Biochemist: How does a nanobody grip a site where greasy side chains lie among charged and polar ones? It has to cover the first kind without leaving the others short of water or partners. The target here is a Rieske 2Fe-2S domain-containing protein from Sulfolobaceae.

The target sequence is: MPLRVRKSDIKVGEKKVFKDGEKEILVIYLGGNKFIAVNNKCPHLGCKLDKTGVIIREELICQCHFTHFSLSTGEPRKGATKKQLIIYKVNDKGDEIEVET

The starting nanobody is: QVQLQESGGGLVQAGGSLRLSCAASAALSRILIVGWYRQAPGKERAAAAAATGGGTTFAADSVKGRFTISRDNAKNTVYLQMNSLKPEDTAVYYCAALLRRDPDNTYWGQGTQVTVSS

Predicted structure:
């Protein structure tokens, strides 16, 4: 079953973690009905991005090693790793989003 | 551009405490991320604790409950309170920052040695 998240559970500019079995999914609301879902583990050394992540412009920066990830592609632009951040597909279901894990 | 200067390192016995200071040449309100990073011999530099300009803090699992980051905006200074120190905490500790208007550049201090003897 795909993960379902109520849009009202996340404010503009906020990121929140949701559990899907063993996975932790970080959901980010950028405003304007734009939601991004990523793996909550930083691909470098596994830092939890709900705690270490900072959103600026269209990047998520992990504070552990200052790795900058593109929120559109997951590609690391700067920092300690060449590993890509996993981004999940998000479907708009009206009052909820559906995250395809 | 910002200059960062660490102080407060030294030799301490296991179980002891130290407080590190990081003086910034610019107002802390300009900082997006500021934190303390450590490098032990033969290891890569890694976060010990960090804070956003909004005040959200984090600490690495290895130091959680023992290390606390704080700031004094009037003095443009960031602190790391290190309690219950262990020999594994021996490292050079660096202050680092990203600025809000230039997040692509990381600014580093010169480092301060912390040595924890058993």
């Amino acid at each position: 079953m795909p993960l379902r998240v109520r849009k009202s559970d996340i404010k503009v500019g906020e990121k929140k973690v949701f559990k899907d079995g063993e996975k932790e999914i970080l959901v980010i609301y950028l405003g304007g009905n734009k939601f991004i879902a990523v793996n909550n583990k930083c691909p470098h050394l596994g830092c939890k991005l709900d705690k270490t992540g900072v959103i600026i412009r269209e990047e998520l920066i992990c504070q552990c090693h200052f790795t900058h990830f593109s929120l559109s592609t997951g590609e690391p632009r700067k920092g300690a790793t060449k590993k890509q951040l996993i981004i999940y597909k998000v479907n708009d279901k009206g009052d909820e989003i559906e995250v395809e894990t | 551009q910002v200059q960062l200067q660490e102080s407060g390192g030294g030799l301490v016995q296991a179980g002891g405490s130290l407080r590190l200071s990081c003086a910034a040449s610019a107002a802390l309100s300009r900082i997006l991320i500021v934190g303390w990073y450590r490098q032990a011999p033969g290891k890569e530099r890694a976060a010990a604790a960090a804070a956003t300009g909004g005040g959200t803090t984090f600490a690495a699992d290895s130091v959680k409950g023992r290390f606390t980051i704080s700031r004094d905006n009037a003095k443009n200074t960031v602190y790391l309170q290190m309690n219950s120190l262990k020999p594994e905490d021996t490292a050079v500790y660096y202050c680092a920052a990203l600025l809000r208007r230039d997040p692509d550049n990381t600014y580093w201090g010169q480092g301060t040695q912390v040595t924890v003897s058993s």

Structural biologist: All the structures are predictions, and the binding verdicts are computed from them, not measured. Numbering runs sequentially along each chain, without an antibody scheme. The target offers hydrophobic Val54, Ile56, Ile61 and Phe66 on strands, with Gln63, Arg57, Arg77 and Lys78 in loops and Lys51 and Thr52 in a helix.

Biochemist: What does Pro103Phe do in the binder's CDR3?

Structural biologist: It gives a poorer predicted binder than the starting design. Proline rests against the target's Ile56 and Arg57, and with phenylalanine the nanobody cannot be placed reliably. The loop may depend on proline's compact ring or its constrained backbone.

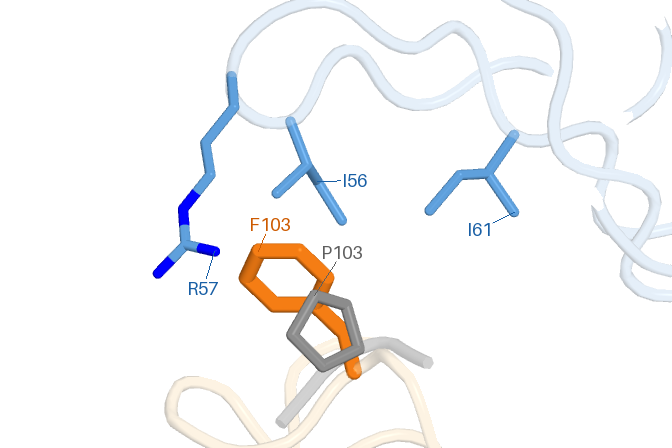
Pro103Phe is shown near target Ile56, Arg57 and Ile61, with the old side chain gray, the new one orange and target residues blue. The close-ups each come from a single predicted structure, whose polar contacts are dashed; the description keeps to bonds found in a majority of the models.

Biochemist: And Asp104Asn, next door?

Structural biologist: That variant is a far poorer predicted binder than the start. Aspartate lies against the target's Lys78 and makes a backbone hydrogen bond to it, but also sits near the negative Glu59. Asparagine should remove that repulsion, yet no dependable complex emerges. Perhaps the charge is useful beside the lysine.

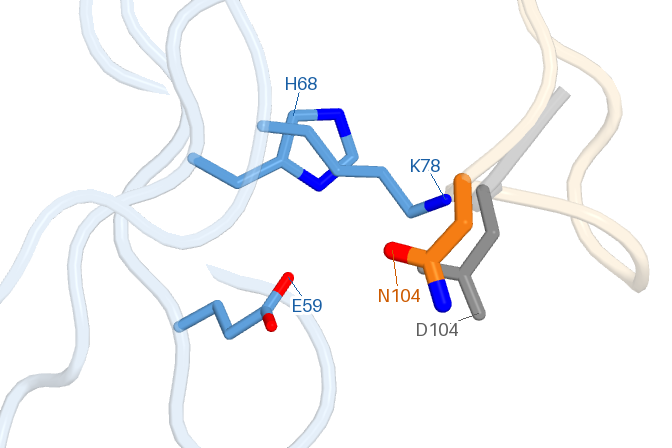
Asp104Asn is laid onto the earlier design's pose, with target Glu59, His68 and Lys78.

Biochemist: How about Leu98Phe, also in CDR3?

Structural biologist: A much poorer predicted binder results. Leucine nestles against the target's Ile61 and Phe66, whereas the variant's binding mode is uncertain. Both side chains are hydrophobic, so the ring's size or shape is the likely difficulty.

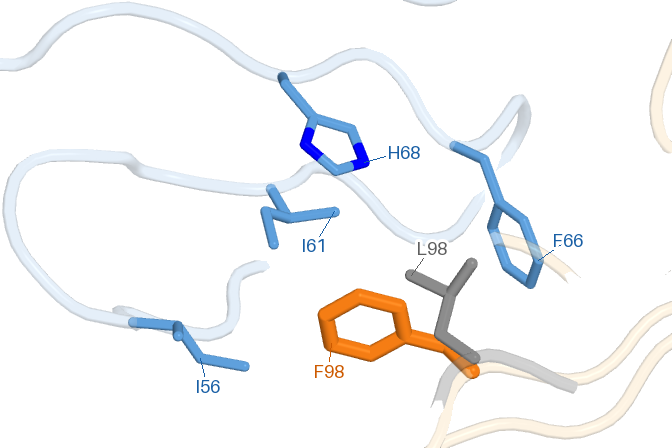
Leu98Phe appears with target Ile56, Ile61, Phe66 and His68.

Biochemist: What happens with Asp104Gly?

Structural biologist: Compared with the start, it is a far poorer predicted binder. Glycine removes the side chain beside the target's Lys78 and probably loosens CDR3. With no trustworthy placement, those effects cannot be separated.

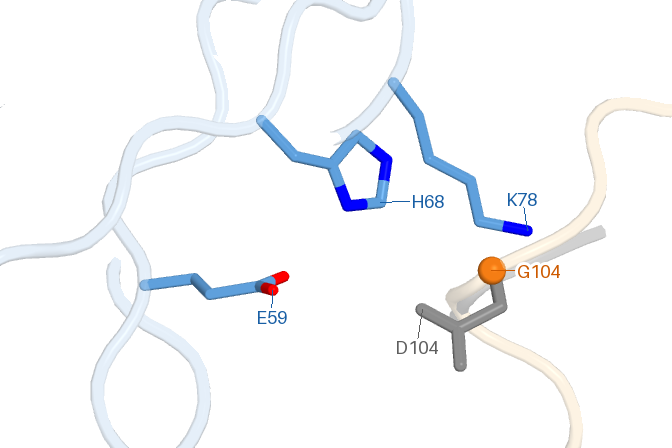
Asp104Gly is drawn with target Glu59, His68 and Lys78.

Biochemist: And Asp104Glu, which keeps the charge?

Structural biologist: It too is a far poorer predicted binder, again without a reliable complex. Negative charge alone is evidently insufficient. The extra methylene might spoil the fit against the target's Lys78 or carry the carboxylate toward its Glu59.

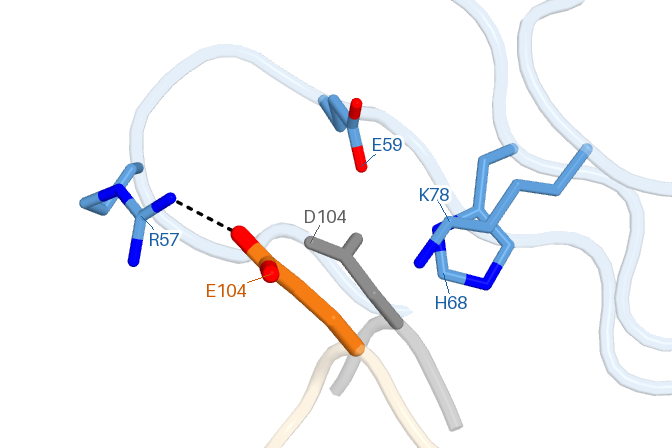
Asp104Glu is shown among target Arg57, Glu59, His68 and Lys78.

Biochemist: How does Leu98Ile fare?

Structural biologist: As a predicted binder, it is about level with the start. Isoleucine meets the target's Ile61 and Phe66 just as leucine does, suggesting that this patch accepts different branching at the same size. The starting design remains the best design so far.

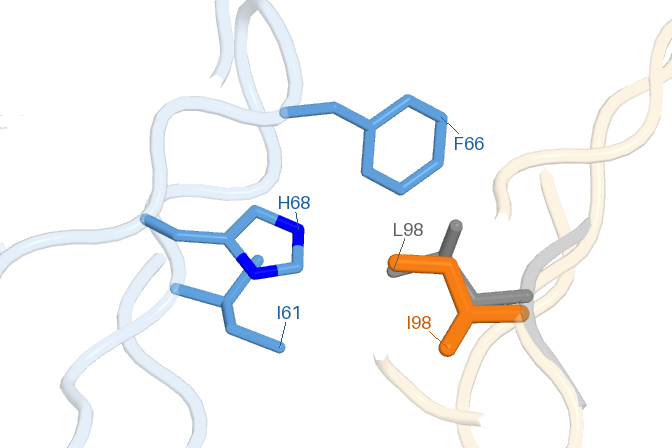
Leu98Ile appears beside target Ile61, Phe66 and His68.

Biochemist: What about Ala51Gly in CDR2?

Structural biologist: This is a better predicted binder. Alanine only grazes the target's Gln63, while glycine makes a backbone hydrogen bond to it, perhaps because losing the methyl lets the main chain adjust. Elsewhere, the binder's Asp104 gains a salt bridge with the target's Arg77, which may contribute. Ala51Gly is carried forward.

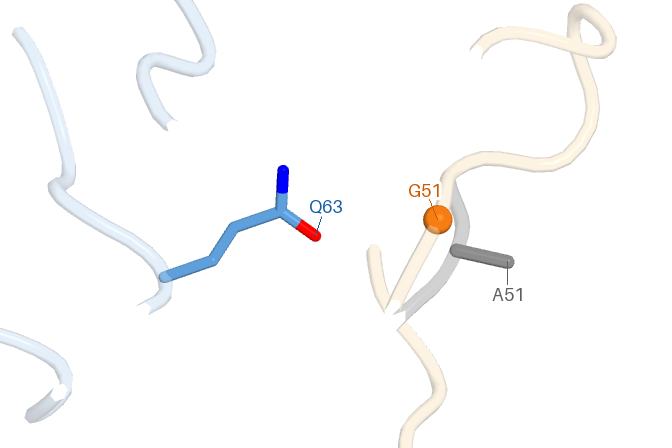
Ala51Gly is shown with target Gln63.

Biochemist: On that background, what does Ala96Phe do in CDR3?

Structural biologist: It makes a far poorer predicted binder than the best design so far. Alanine's methyl sits against the target's Phe66, and the variant has no convincing docked arrangement. There is probably too little room for another ring.

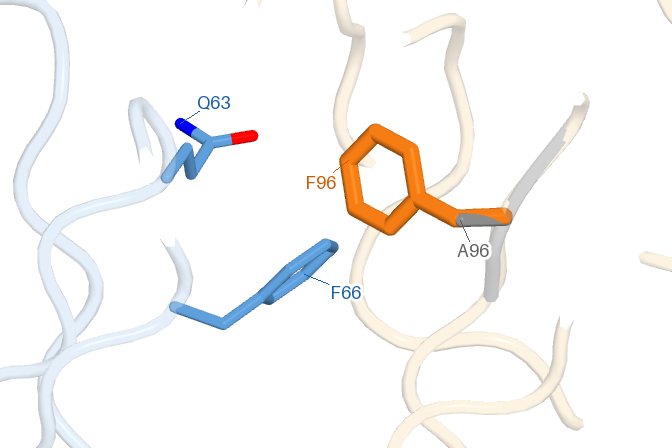
Ala96Phe is laid onto the earlier design's pose, with target Gln63 and Phe66.

Biochemist: And Ile33Thr in CDR1?

Structural biologist: The variant is a better predicted binder. Isoleucine touches the target's Val54, Gln63 and Phe66; the smaller, more polar threonine keeps Val54 and Gln63. The binder's Arg100 also gains a backbone hydrogen bond to target Arg57. Meanwhile, the framework gives up the hydrogen bond from Glu44 to target His44, the contact of Ala46 with target His65, and the backbone pairing of Ala47 with target Cys64.

That exchange suggests the nanobody settles a little differently, though the contacts do not clearly explain the gain. The best design so far now carries Ala51Gly+Ile33Thr.

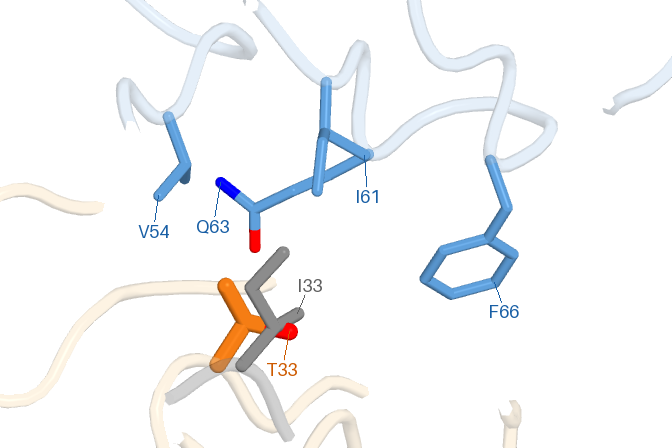
Ile33Thr is drawn with target Val54, Ile61, Gln63 and Phe66.

Biochemist: What comes of adding Ala96Thr?

Structural biologist: A far poorer predicted binder. Alanine now only brushes the target's Phe66, yet threonine leaves the complex uncertain. Since phenylalanine also fares badly, the position seems to need a very small side chain, even when its direct contact is light.

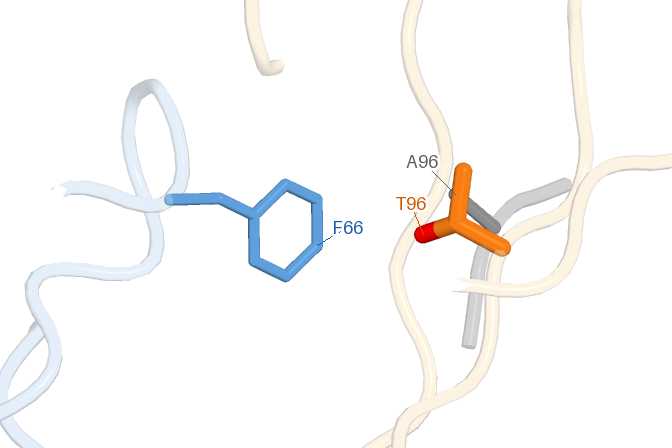
Ala96Thr appears next to target Phe66.

Biochemist: How does Thr106Tyr do, farther along CDR3?

Structural biologist: It is a much poorer predicted binder. Tyrosine keeps threonine's contact with the target's Phe66 and adds a hydrogen bond to its His68. However, binder Leu98 loses hold of target Ile61 and Phe66, and binder Arg100 loses its bond to target Arg57. The new hydrogen bond apparently cannot repay the disruption around it.

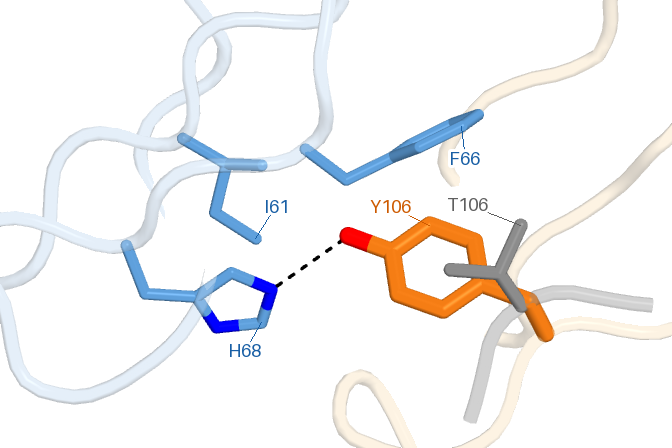
Thr106Tyr is shown with target Ile61, Phe66 and His68.

Biochemist: And Ala50Tyr in CDR2?

Structural biologist: That mutation also yields a far poorer predicted binder. Alanine scarcely reaches the target's Gln63, while tyrosine lies against it and target Thr52, and binder Thr33 gains a hydrogen bond to that glutamine. But binder Phe58 loses contact with target Lys51 and Gln63, and the bond from binder Arg100 to target Arg57 disappears. The added ring may compete with Phe58 for the same surface.

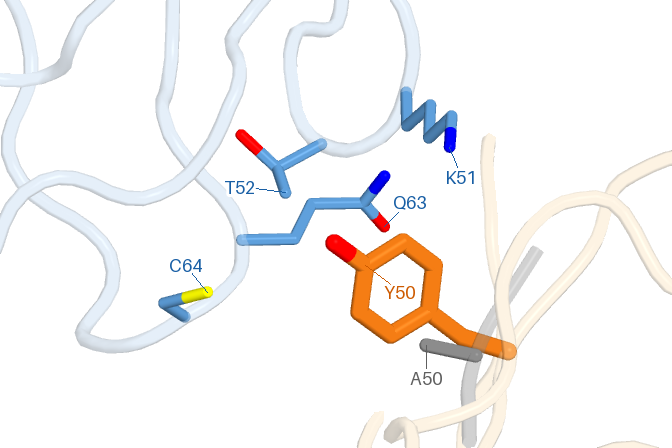
Ala50Tyr is drawn with target Lys51, Thr52, Gln63 and Cys64.

Biochemist: What about Phe58Val, also in CDR2?

Structural biologist: Valine there makes a far poorer predicted binder. Phenylalanine spans the target's helical Lys51 and Thr52 and its loop residues Gln63 and Cys64. Valine reaches only Thr52, so bridging helix and loop seems to require a broad side chain.

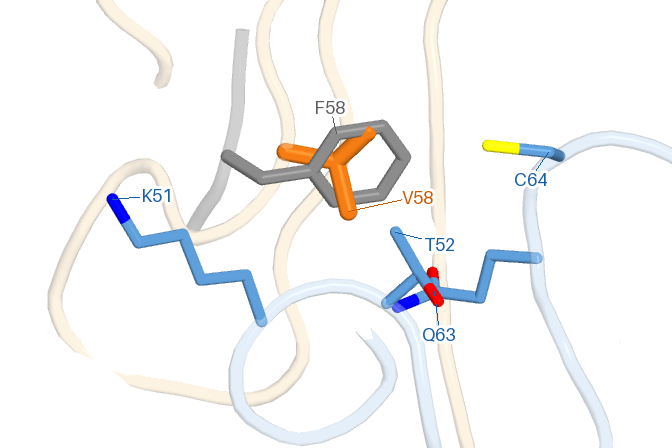
Phe58Val appears with target Lys51, Thr52, Gln63 and Cys64.

Biochemist: How does Leu98Phe behave on the Ala51Gly+Ile33Thr background?

Structural biologist: Once again it is a much poorer predicted binder. Leucine still lies against the target's Ile61 and Phe66, and phenylalanine again leaves the placement unresolved. Seeing this on both backgrounds strengthens the inference that the ring fits badly.

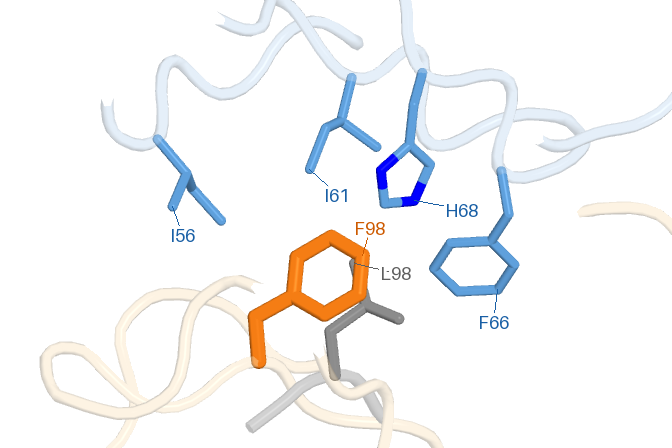
Leu98Phe is shown among target Ile56, Ile61, Phe66 and His68.

Biochemist: And Pro103Gly?

Structural biologist: Against the best design so far, it is a far poorer predicted binder. Proline's contacts with the target's Ile56 and Arg57 give way to an ill-defined complex. Both a larger and a smaller replacement lose ground, consistent with proline holding CDR3 in a useful shape.

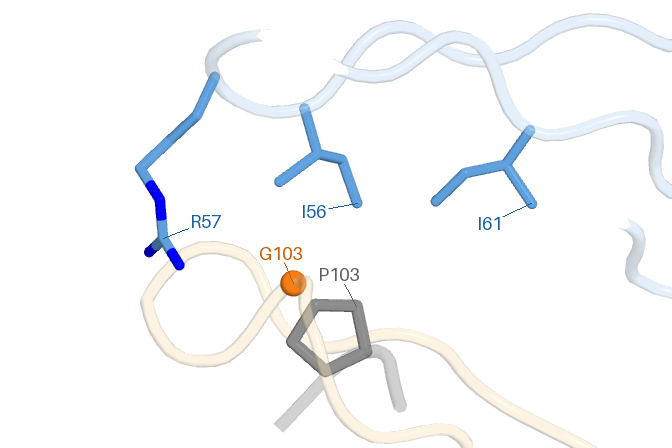
Pro103Gly is drawn beside target Ile56, Arg57 and Ile61.

Biochemist: What does Asp104Val do?

Structural biologist: It produces a poorer predicted binder. Valine still touches the target's Lys78 and avoids the repulsion from its Glu59, but loses the salt bridge to Arg77 and the backbone hydrogen bond to Lys78. Binder Arg100 and Pro103 both let go of target Arg57, although binder Thr56 gains a hydrogen bond to the backbone of target Lys51. Aspartate's polar interactions seem worth the nearby like charge.

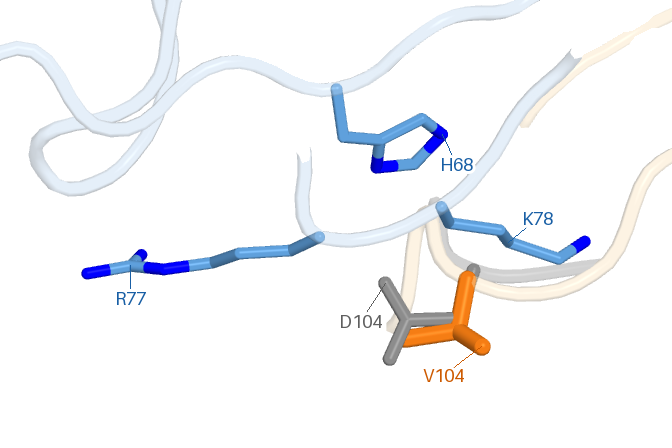
Asp104Val appears with target His68, Arg77 and Lys78.

Biochemist: How about Gly51Asp?

Structural biologist: This one is a poorer predicted binder. On this background glycine makes only glancing contact with the target's Gln63, as does aspartate. Binder Thr33 gains a hydrogen bond to that glutamine, and binder Thr52 meets target Val54. In exchange, binder Arg100 loses its bond to target Arg57, and binder Asp104 no longer lies against target Lys78. The cost looks indirect, as though a side chain here shifts how the loops sit.

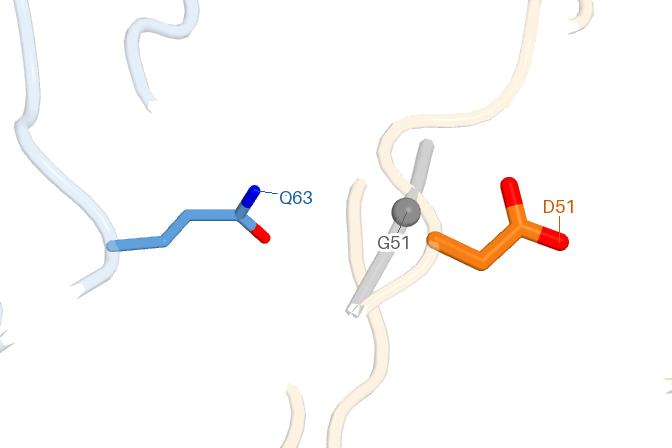
Gly51Asp is shown near target Gln63.

Biochemist: And Phe58Trp?

Structural biologist: Tryptophan makes a better predicted binder, and it is kept. It preserves phenylalanine's contacts with the target's Lys51, Thr52, Gln63 and Cys64 and adds a hydrogen bond to Gln63. An indole offers both a broad face and an NH donor, which plausibly suits this partly polar surface.

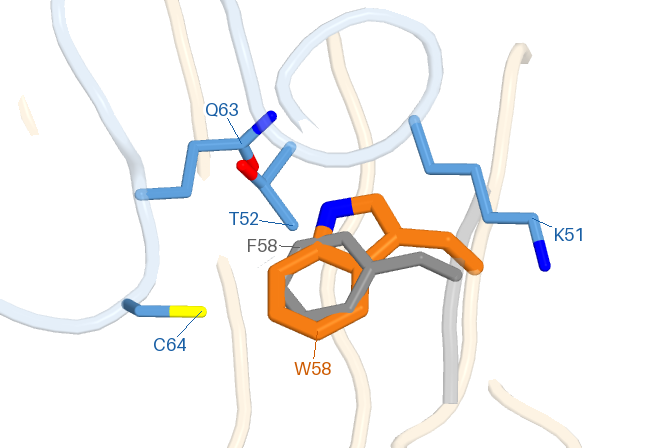
Phe58Trp is drawn with target Lys51, Thr52, Gln63 and Cys64.

Biochemist: Which design comes out best overall?

Structural biologist: The one carrying Ile33Thr+Ala51Gly+Phe58Trp. It is a far better predicted binder than the start, and its interface is modelled with confidence.

Its sequence is: QVQLQESGGGLVQAGGSLRLSCAASAALSRILTVGWYRQAPGKERAAAAAGTGGGTTWAADSVKGRFTISRDNAKNTVYLQMNSLKPEDTAVYYCAALLRRDPDNTYWGQGTQVTVSS

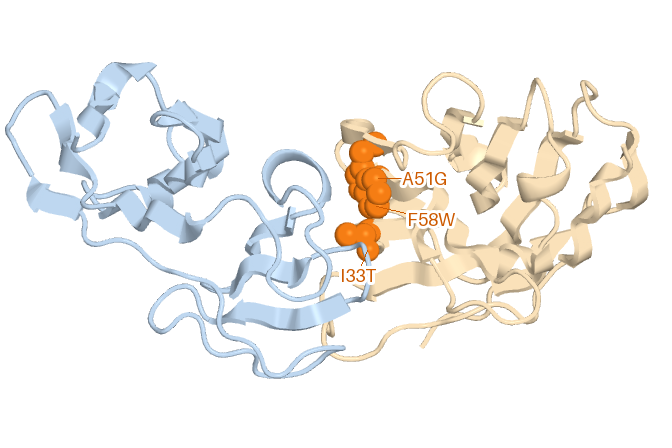
The whole final complex shows the target in pale blue and the binder in pale orange, with side chains that differ from the start as orange spheres.

Biochemist: So what does this target want from a binder?

Structural biologist: The predictions favor a close fit over its hydrophobic strands. Target Phe66 is surrounded by the binder's Tyr37, Ala96, Leu98, Thr106 and Trp108. Position 96 does best as alanine, and 98, which also covers target Ile61, as leucine or isoleucine. Binder Leu32 and Pro103 cover target Ile56, while threonine is preferred to isoleucine at 33, beside target Val54 and Gln63.

Around the polar residues, they favor well-placed partners. Binder Trp58 spans helix and loop and hydrogen-bonds to target Gln63, whose backbone is bonded by binder Tyr37. Glycine is preferred at binder position 51. Aspartate at 104 engages target Arg77 and Lys78, and binder Arg100 makes a backbone bond to target Arg57. The roles of Leu32, Tyr37, Arg100 and Trp108 rest on modelled contacts alone, since no variant changes them.

The predictions argue against adding aromatic bulk at binder positions 50, 96, 98 or 106, shrinking 58, or replacing Pro103 or Asp104. They also disfavor new contacts that come at the expense of the packing at 58 and 98.